The target is ribose 5-phosphate isomerase A from Actinomycetota.

Target sequence: MDVEQEKRLAAEAAAELVEDGMTVGLGTGSTVRYLLPALARRRLRIICVATSPRTMRAASELGLDVRPFDTLDHLDITIDGADQIAPDGWLVKGGGGAHTREKIVAAAASRFIVIADSRKPVDALHGPVPLELLEFGLPATLRRLEPVAVRAAPRSPDGGILADYHGEVEDPATLAERLSATPGVVGHGLFPPRLVASVLVGRGDSIERRAVQDLP

Starting minibinder: MDYDFDFDFDDGFSIEEVEDYLKEFIYDLLGEDFDEDEIDDLIDWFYYQMYYLGLNFAQFVSMVDDEEAYEKLRKAFKKFLKEIRERKV

Predicted starting complex, target first:
């Protein structure tokens, strides 16, 4: 199976959902990197925000109008990848460490479109679940989060400590609630279905399209 | 201070030039081959490190000429690679 072709097909299909005049959130990762040339070729008048420095640089070089996310309070559409996609639309994201920014940009959009290759759908979510933690009181926070491991990775784009929760993901909603409520947790990699408008999955030479939620 | 990414990229290099250099640098630093997902993660790591340190690409290249900085980076990179591979298991 040609995974790169699958990424390209999903990204190109998502690019066609963008319309002139939109504000667009651009995610992170190799699938999004196929999205950027596809958007640029459309020569739309769009304003983009990026979730990572690599995406910002790549999109800007292609001539997309990429701006800081400091004045807009809403996006029309966000397009991003995922590490895992459950049948009910729950996601794991943040293997690359940008999940807090990715979740902010996804939540700010009227439509959040997930693009993926055929490896990303899973029967049930599994760990590790990425975390972003405050440095203040870190040993105490880690004790509450056991089993957890701090990454050797550099800090997040916002200076947070990156870690991974290694416990079971039996009920993503319950775990997400617990992680969000734990003092010291800035963010985590569980993305609920209510954020997701639809999922586009490349499979061989075709696209599987799945609606998850109506627009808010 | 601008808390966005944009000031980090004013260095006169294309993304292709930066990423080609980074791929060769990572290979020389670690002496190993990588799959596409591994090299993507390692390149993302470099972008976050440069951003966190407030360095553009030219400044990064100058920094790694220093032996002490180079060895610190090599150790951090080895540790990060080990974590990437352990997450796959």
């Amino acid at each position: 199976m040609d995974v790169e072709q699958e990424k390209r097909l999903a990204a190109e299909a998502a690019a066609e959902l963008v319309e002139d005049g939109m504000t667009v959130g651009l995610g992170t990762g190799s699938t999004v990197r196929y999205l950027l040339p596809a958007l640029a070729r459309r020569r739309l008048r769009i304003i983009c925000v990026a979730t990572s420095p690599r995406t910002m640089r790549a999109a800007s070089e292609l001539g997309l109008d990429v701006r800081p996310f400091d004045t807009l309070d809403h996006l029309d559409i966000t397009i991003d990848g995922a590490d895992q996609i459950a049948p009910d639309g729950w996601l794991v994201k943040g293997g690359g460490g940008a999940h807090t920014r990715e979740k902010i940009v996804a939540a700010a959009a009227s439509r959040f479109i997930v693009i993926a290759d055929s490896r990303k759908p899973v029967d049930a979510l599994h760990g590790p679940v990425p975390l972003e933690l405050l440095e203040f009181g870190l040993p105490a926070t880690l004790r509450r989060l056991e089993p957890v491991a701090v990454r050797a990775a550099p800090r997040s784009p916002d200076g947070g400590i990156l870690a991974d929760y290694h416990g079971e993901v039996e009920d993503p909603a319950t775990l997400a609630e617990r992680l969000s409520a734990t003092p010291g947790v800035v963010g985590h990699g569980l993305f609920p279905p209510r954020l997701v408008a639809s999922v586009l999955v490349g499979r061989g030479d075709s696209i599987e399209r799945r609606a998850v939620q109506d627009l808010p | 201070m601008d808390y966005d990414f944009d000031f980090d990229f004013d260095d006169g290099f294309s993304i292709e030039e930066v990423e080609d250099y980074l791929k060769e640098f990572i290979y020389d630093l670690l002496g190993e081959d990588f799959d596409e997902d591994e090299i993507d993660d390692l390149i993302d790591w470099f972008y976050y490190q440069m951003y966190y340190l407030g360095l553009n690409f030219a400044q990064f290249v100058s920094m790694v000429d220093d032996e002490e900085a180079y060895e610190k980076l090599r150790k951090a990179f080895k540790k990060f690679l080990k974590e990437i591979r352990e997450r796959k298991v």

All structures and binding effects here are computed rather than measured, so they may be mistaken.

The first step makes the swap Y47W in the binder's second helix, and the variant is predicted to bind more tightly than the start. The tyrosine lies against target P53, R54 and R57, while the tryptophan keeps only the two arginines. Its broader ring may suit their long side chains and flat charged ends. This design becomes the reference, on which further swaps are made.

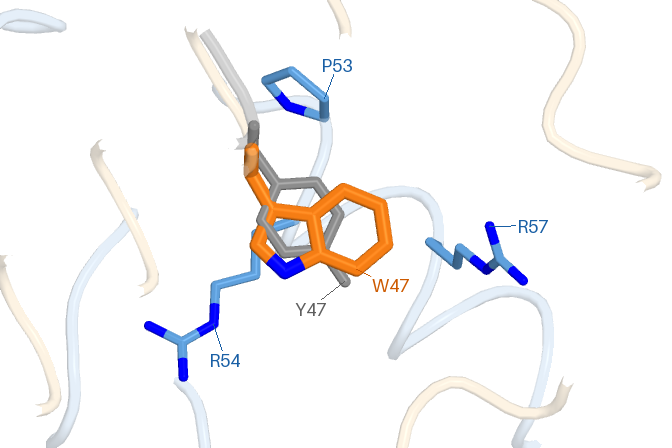
Y47W beside target P53, R54 and R57, with the old side chain gray, the new one orange and the target's residues blue. Dashes in these pictures mark polar contacts in a single prediction; only those that persist from model to model count as bonds in the text.

S14T, in the loop before the binder's first helix, scores about level with the reference. Serine and threonine both just graze target R57 and E61, so the added methyl group probably has little to act on. S14 stays.

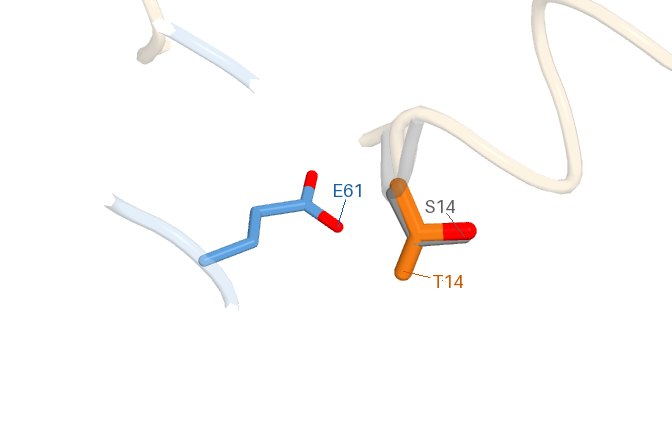
S14T with target E61.

D2N, near the binder's amino terminus, leaves the prediction essentially unchanged. Removing a negative charge near target D70 could in principle ease repulsion, but either side chain only brushes target P68 and D70. The swap is not kept.

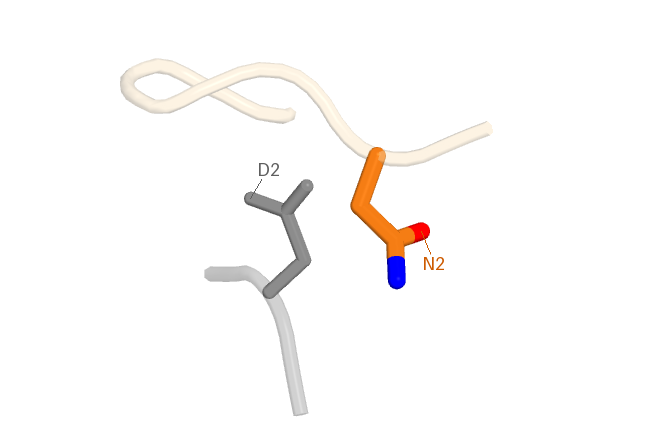
D2N, with the old binder laid onto the new pose and no target residue near enough to draw.

E16D/E19H/Y48E, spanning the first two helices, comes out far behind in the prediction. In the reference, binder E16 skims target E61, binder E19 forms a salt bridge with target R54, and binder Y48 rests on target S52, P53 and P157. The variant cannot be placed reliably on the target. Losing the charge at 19 or putting a carboxylate among prolines could each be costly, but their effects cannot be separated.

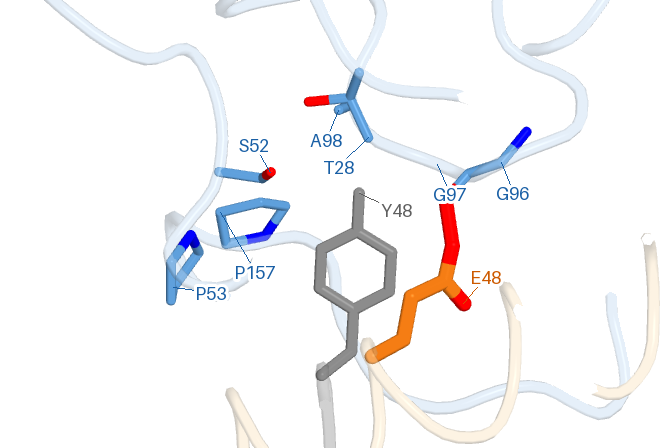
Y48E among target T28, S52, P53, G96, G97, A98 and P157.

E36R/D37Y, in the second helix, is expected to hurt. Binder D37 sits near the like charge of target E4 but forms salt bridges with target K7 and R119. Tyrosine loses both and hardly reaches R119, while position 36 stays marginal to target E4. The lost bridges are a plausible cause, despite a new hydrogen bond from binder Y51 to target R101. The reference stands.

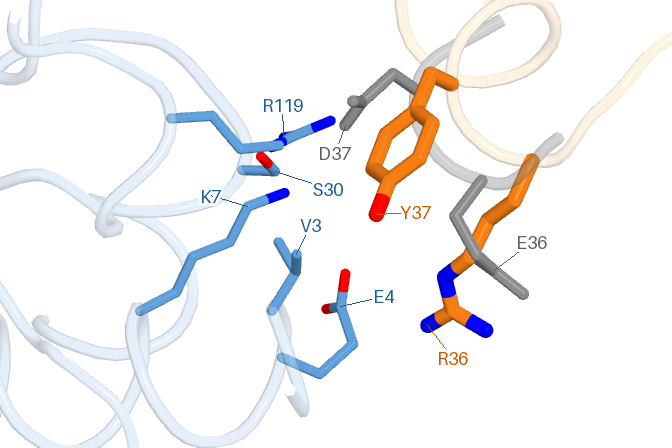
E36R and D37Y with target V3, E4, K7, S30 and R119.

With E83Q, in the fourth helix, predicted binding is about the same. Glutamine keeps the packing against target R151 and A152 and the hydrogen bond to the A152 backbone, adding another to the backbone of target V150. Elsewhere, binder R87 gains a bond to the target G95 backbone and binder F9 leaves target M56. The charge at 83 seems dispensable, but E83 is retained.

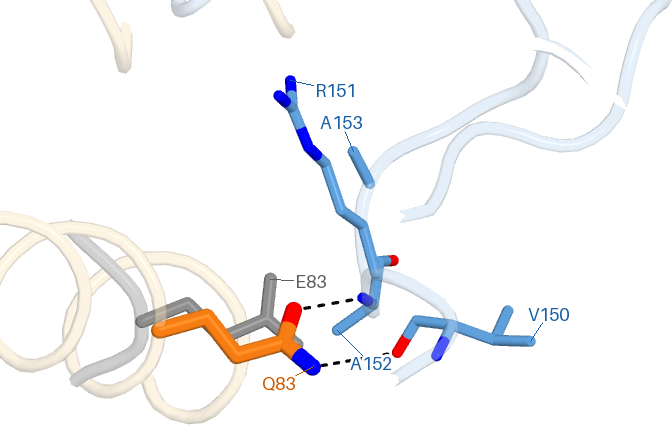
E83Q alongside target V150, R151, A152 and A153.

The next step, I15F/K79V in the first and fourth helices, scores above the reference. Binder I15 lies against target R57, A58 and E61. Phenylalanine covers R54, R57 and A58 instead, and its backbone still bonds to E61. Position 79 touches target A152 as either residue, and binder F5 gains contact with target S52, P53 and M56. Another ring against the arginines may explain the gain, though neither swap is tested alone. Both are carried forward.

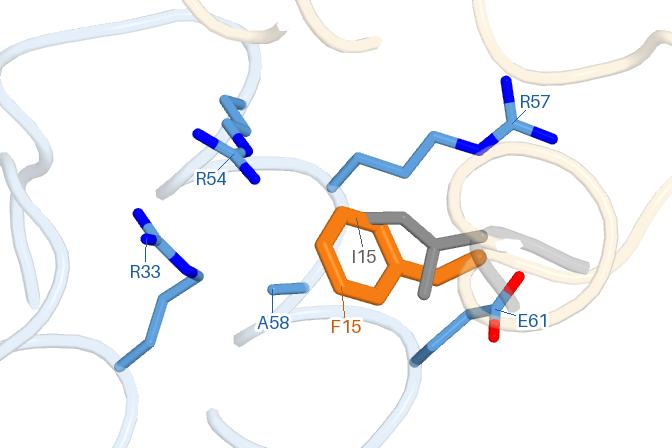
I15F with target R33, R54, R57, A58 and E61.

Y51F/Y52E/F80Y, in the second and fourth helices, comes out ahead in the prediction. Binder F51 still meets target P53 and P157 without the hydroxyl, and binder Y80 keeps the contact with target A153. Where Y52 only leaned on target R155, E52 also reaches target P154 and hydrogen-bonds to the R155 backbone. Binder W45 gains a bond to the target A152 backbone, and binder Y48 trades target P53 for P154. Together the swaps appear to improve the fit along this target loop, and all three enter the reference.

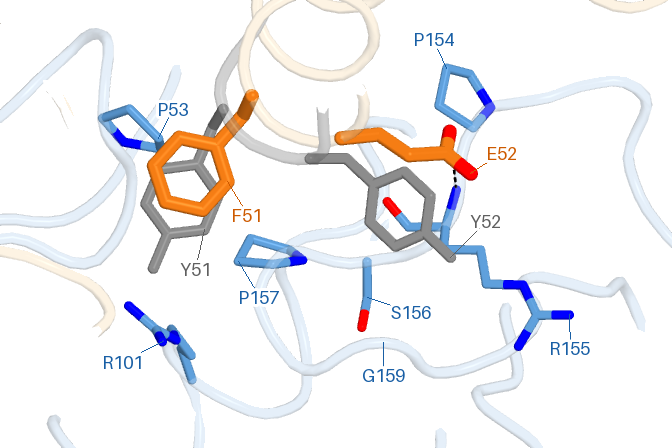
Y51F and Y52E with target P53, R101, P154, R155, S156, P157 and G159.

F9W/Y48A, in the opening loop and second helix, is predicted to bind much more weakly. Beforehand, binder F9 sits on target M56 and R57, and binder Y48 on target P154 and P157. Afterwards no dependable binding arrangement emerges. Aromatic rings pack well against prolines, so cutting Y48 back to a methyl group is a reasonable suspect, although F9W may contribute. The pair is dropped.

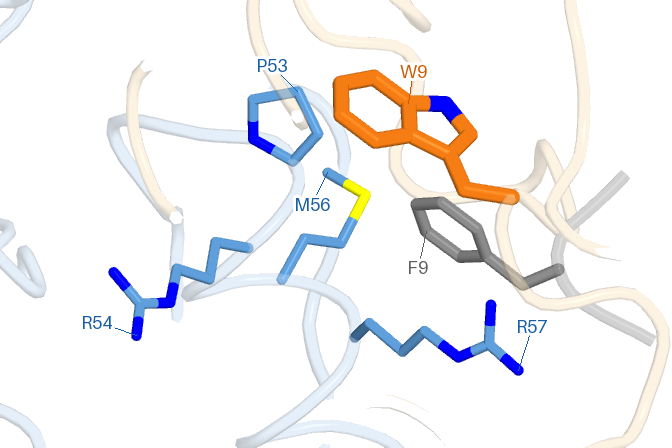
F9W near target P53, R54, M56 and R57, with the variant laid onto the earlier design's pose.

The single swap E36K, in the second helix, scores far below the reference. The glutamate scarcely meets target E4, whereas lysine packs against it, a seemingly attractive pairing. However, binder W45 loses its contacts with target A152 and A153, and binder E52 leaves target P154. New contacts form from binder F15, D40 and Y48 to target E61, S30 and P53, respectively. The binder may be shifting at the expense of the target loop, though that does not clearly explain so large a loss. E36 stays.

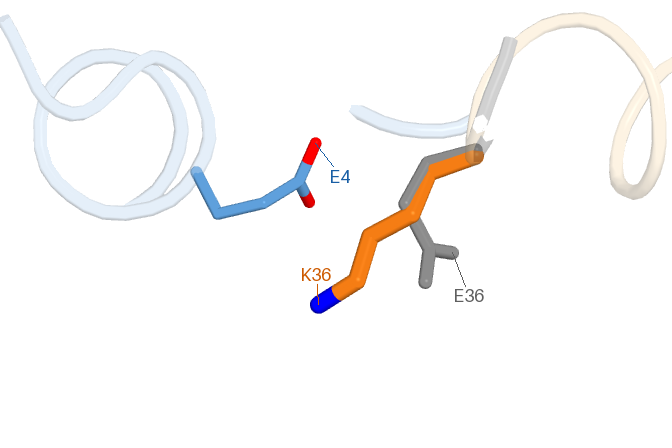
E36K next to target E4.

Y3F/V18Q, in the opening loop and first helix, is expected to hurt considerably. The ring at 3 moves from the fringe of target R101 and D158 to the fringe of P68 and D70. Binder V18 only grazes target R57, while Q18 hydrogen-bonds to it. Yet R57 loses its salt bridge with binder D11 and its bond to the binder F13 backbone, and binder F9 leaves target M56. The new bond may displace better partners, and the reference is unchanged.

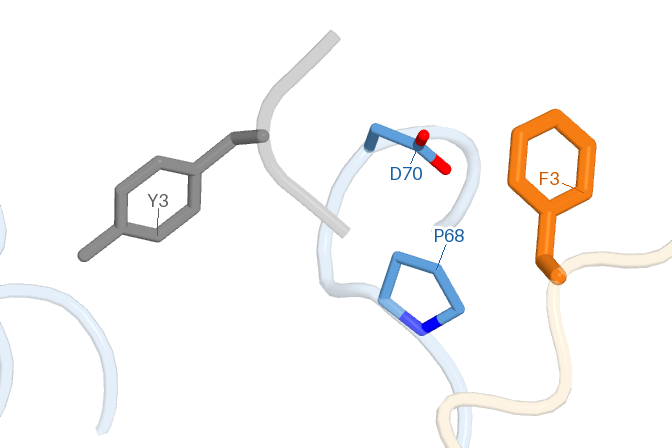
Y3F with target P68 and D70, the old binder laid onto the new pose.

D4H/F9L/D37L, in the opening loop and second helix, falls far behind in the prediction. Position 4 still touches target P68, but L9 keeps only target R57 and gives up M56. Binder L37 rests on target R119 without the aspartate's salt bridges to K7 and R119, and binder E52 loses its bond to target R155. Reduced packing and lost charge pairing may both matter. None of the swaps is kept.

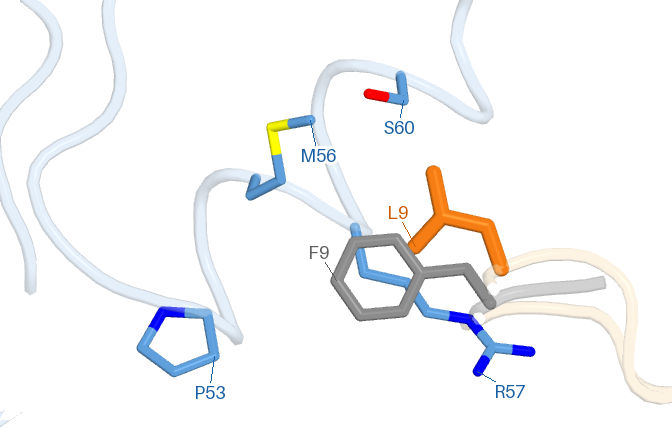
F9L with target P53, M56, R57 and S60.

F9W/V18I, in the opening loop and first helix, scores below the reference. Binder W9 touches target R57 but loses M56, and I18 lacks even the valine's faint contact with R57. That arginine exchanges binder D11 for D10 and loses the F13 backbone bond. Binder F5 gains target V66 and R67, while binder W45 loses its bond to target A152. As with V18Q, a disturbed network around R57 accompanies the decline, and the pair is set aside.

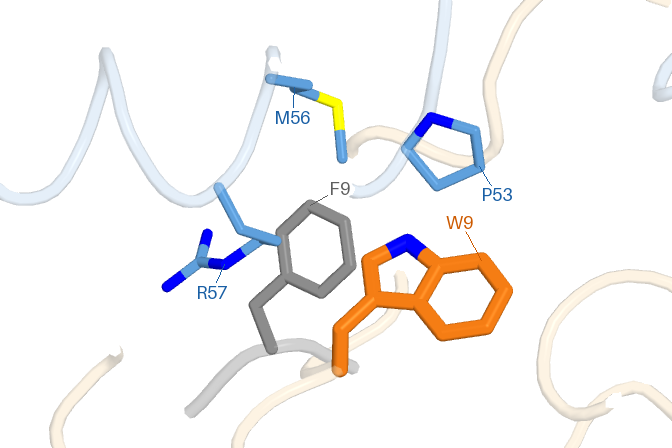
F9W beside target P53, M56 and R57.

For F13L/S14L/Y80R, in the opening loop and fourth helix, predicted binding is far weaker. In the reference, the binder F13 backbone bonds to target R57, binder S14 is peripheral, and binder Y80 covers target A153. The variant has no trustworthy placement. The leucines might reshape the loop, or arginine might suit the small nonpolar A153 poorly, but no contacts are available to decide. All three are discarded.

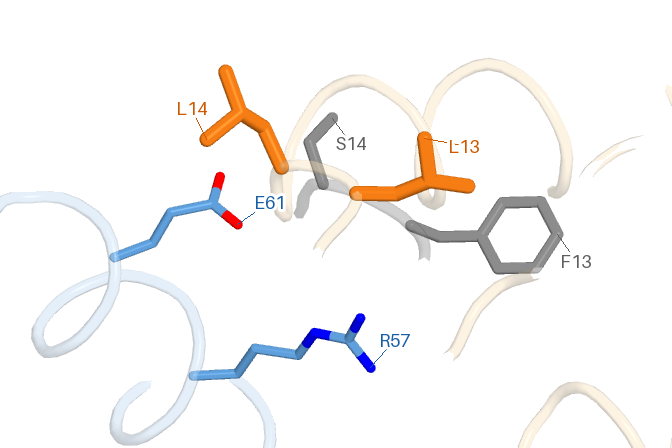
F13L and S14L near target R57 and E61, with the variant laid onto the earlier design's pose.

F15V/W45I, in the first and second helices, scores far below the reference. Binder F15 spreads over target R33, R54, R57 and A58, while binder W45 lies on target A153 and P154 and bonds to the A152 backbone. The new contacts are too uncertain to read. Both replacements are smaller, and isoleucine has no side-chain hydrogen bond donor, so two separate patches probably suffer. Both rings stay.

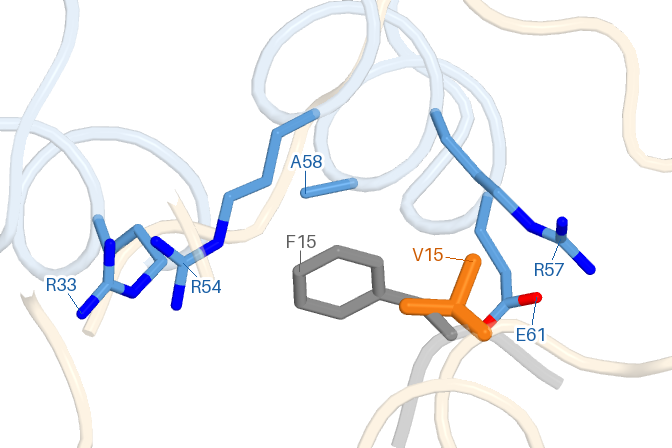
F15V near target R33, R54, R57, A58 and E61, with the variant laid onto the earlier design's pose.

F9H/F13K/V18A, in the opening loop and first helix, is expected to hurt badly. All three original residues gather around target R57: F9 packs against it and M56, F13 offers a backbone bond, and V18 sits at the edge. No convincing complex is predicted for the variant. Removing so much nonpolar bulk may loosen the binder loop that holds this arginine, and the swaps are rejected.

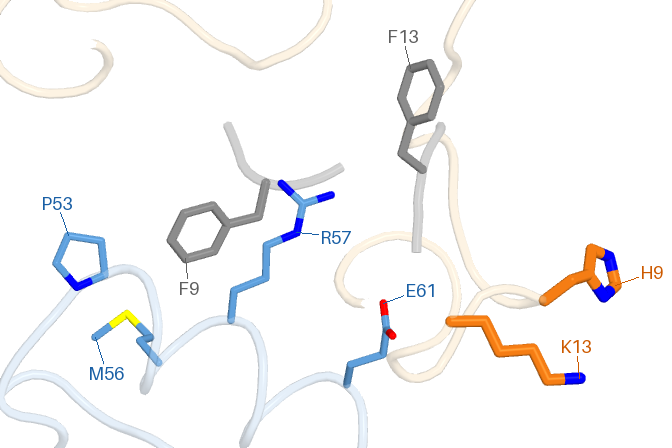
F9H and F13K near target P53, M56, R57 and E61, with the variant laid onto the earlier design's pose.

D4P/E52Q, in the opening loop and second helix, comes out behind in the prediction. Proline gives up the contact with target P68 and only brushes target R101. Binder Q52 bonds to the backbones of target R155 and now S156, but leaves P154, and binder W45 loses its bond to target A152. Lost packing or a stiffer binder loop may outweigh the added bond. D4 and E52 remain.

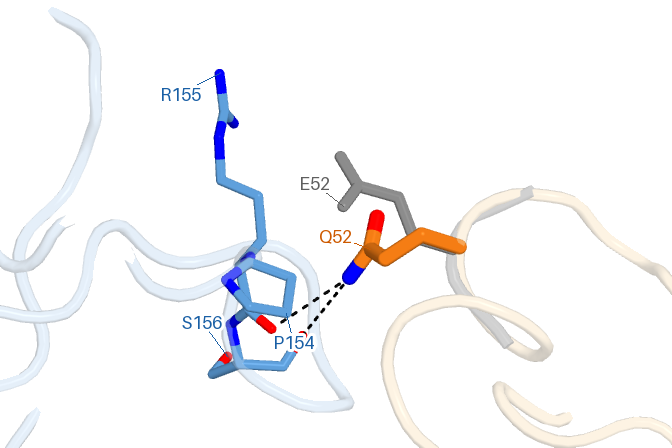
E52Q with target P154, R155 and S156.

F9W/Q49L, in the opening loop and second helix, is predicted to bind more tightly. Binder W9 keeps target M56 and R57 and adds P53, while L49 offers target P154 a nonpolar partner in place of glutamine. Binder D4 gains a salt bridge with target R101, and binder F5 reaches target V66 and R67. Since F9W also appears in two losing pairs, its value may depend on its companion, or Q49L may supply the gain. Both are kept.

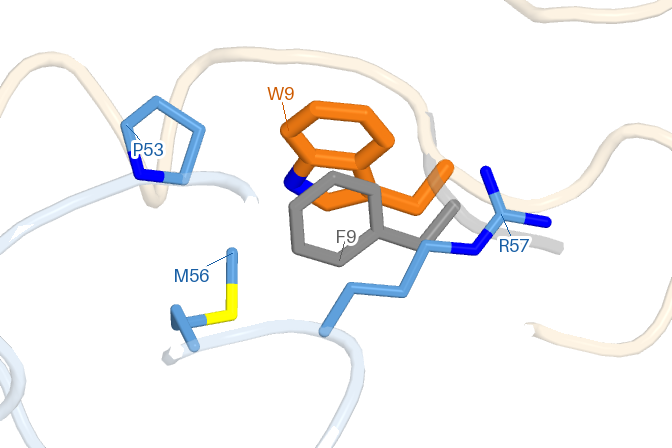
F9W against target P53, M56 and R57.

This design, carrying F9W/I15F/Y47W/Q49L/Y51F/Y52E/K79V/F80Y, is the best overall. It scores far above the start, and its interface is predicted with confidence.

Final sequence: MDYDFDFDWDDGFSFEEVEDYLKEFIYDLLGEDFDEDEIDDLIDWFWYLMFELGLNFAQFVSMVDDEEAYEKLRKAFKVYLKEIRERKV

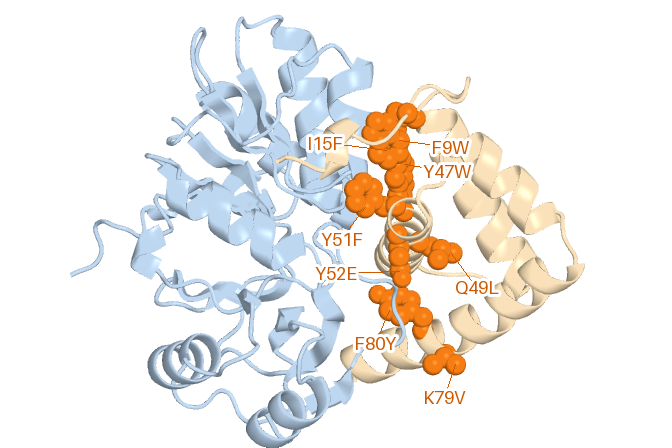
The whole final complex, with the target pale blue, the binder pale orange and side chains that differ from the start as orange spheres.

The predictions favor a binder that surrounds the target helix bearing P53, R54 and R57 with aromatic rings and acids. Binder W9, F15 and W47 supply the rings. Binder E19, D40 and D44 pair with R54, while D11 and the F13 backbone hold R57. On the flanks, binder F5 covers target M56 and V66 to P68, binder D4 pairs with target R101, and binder D37 with target K7 and R119.

Along the target loop from A152 to P157, they favor nonpolar packing combined with hydrogen bonds to the target backbone. That means aromatic residues at binder positions 45, 48, 51 and 80, leucine at 49, and polar side chains at 52 and 83, with glutamate or glutamine serving about equally at 83.

They disfavor lysine at binder position 36. They also argue against shrinking the rings at 9, 15, 45 and 48, removing the acid at 37, or altering binder F13 and V18 near target R57, although these warnings rest on combined swaps. An added hydrogen bond is no assurance of better predicted binding when established contacts are lost along with it.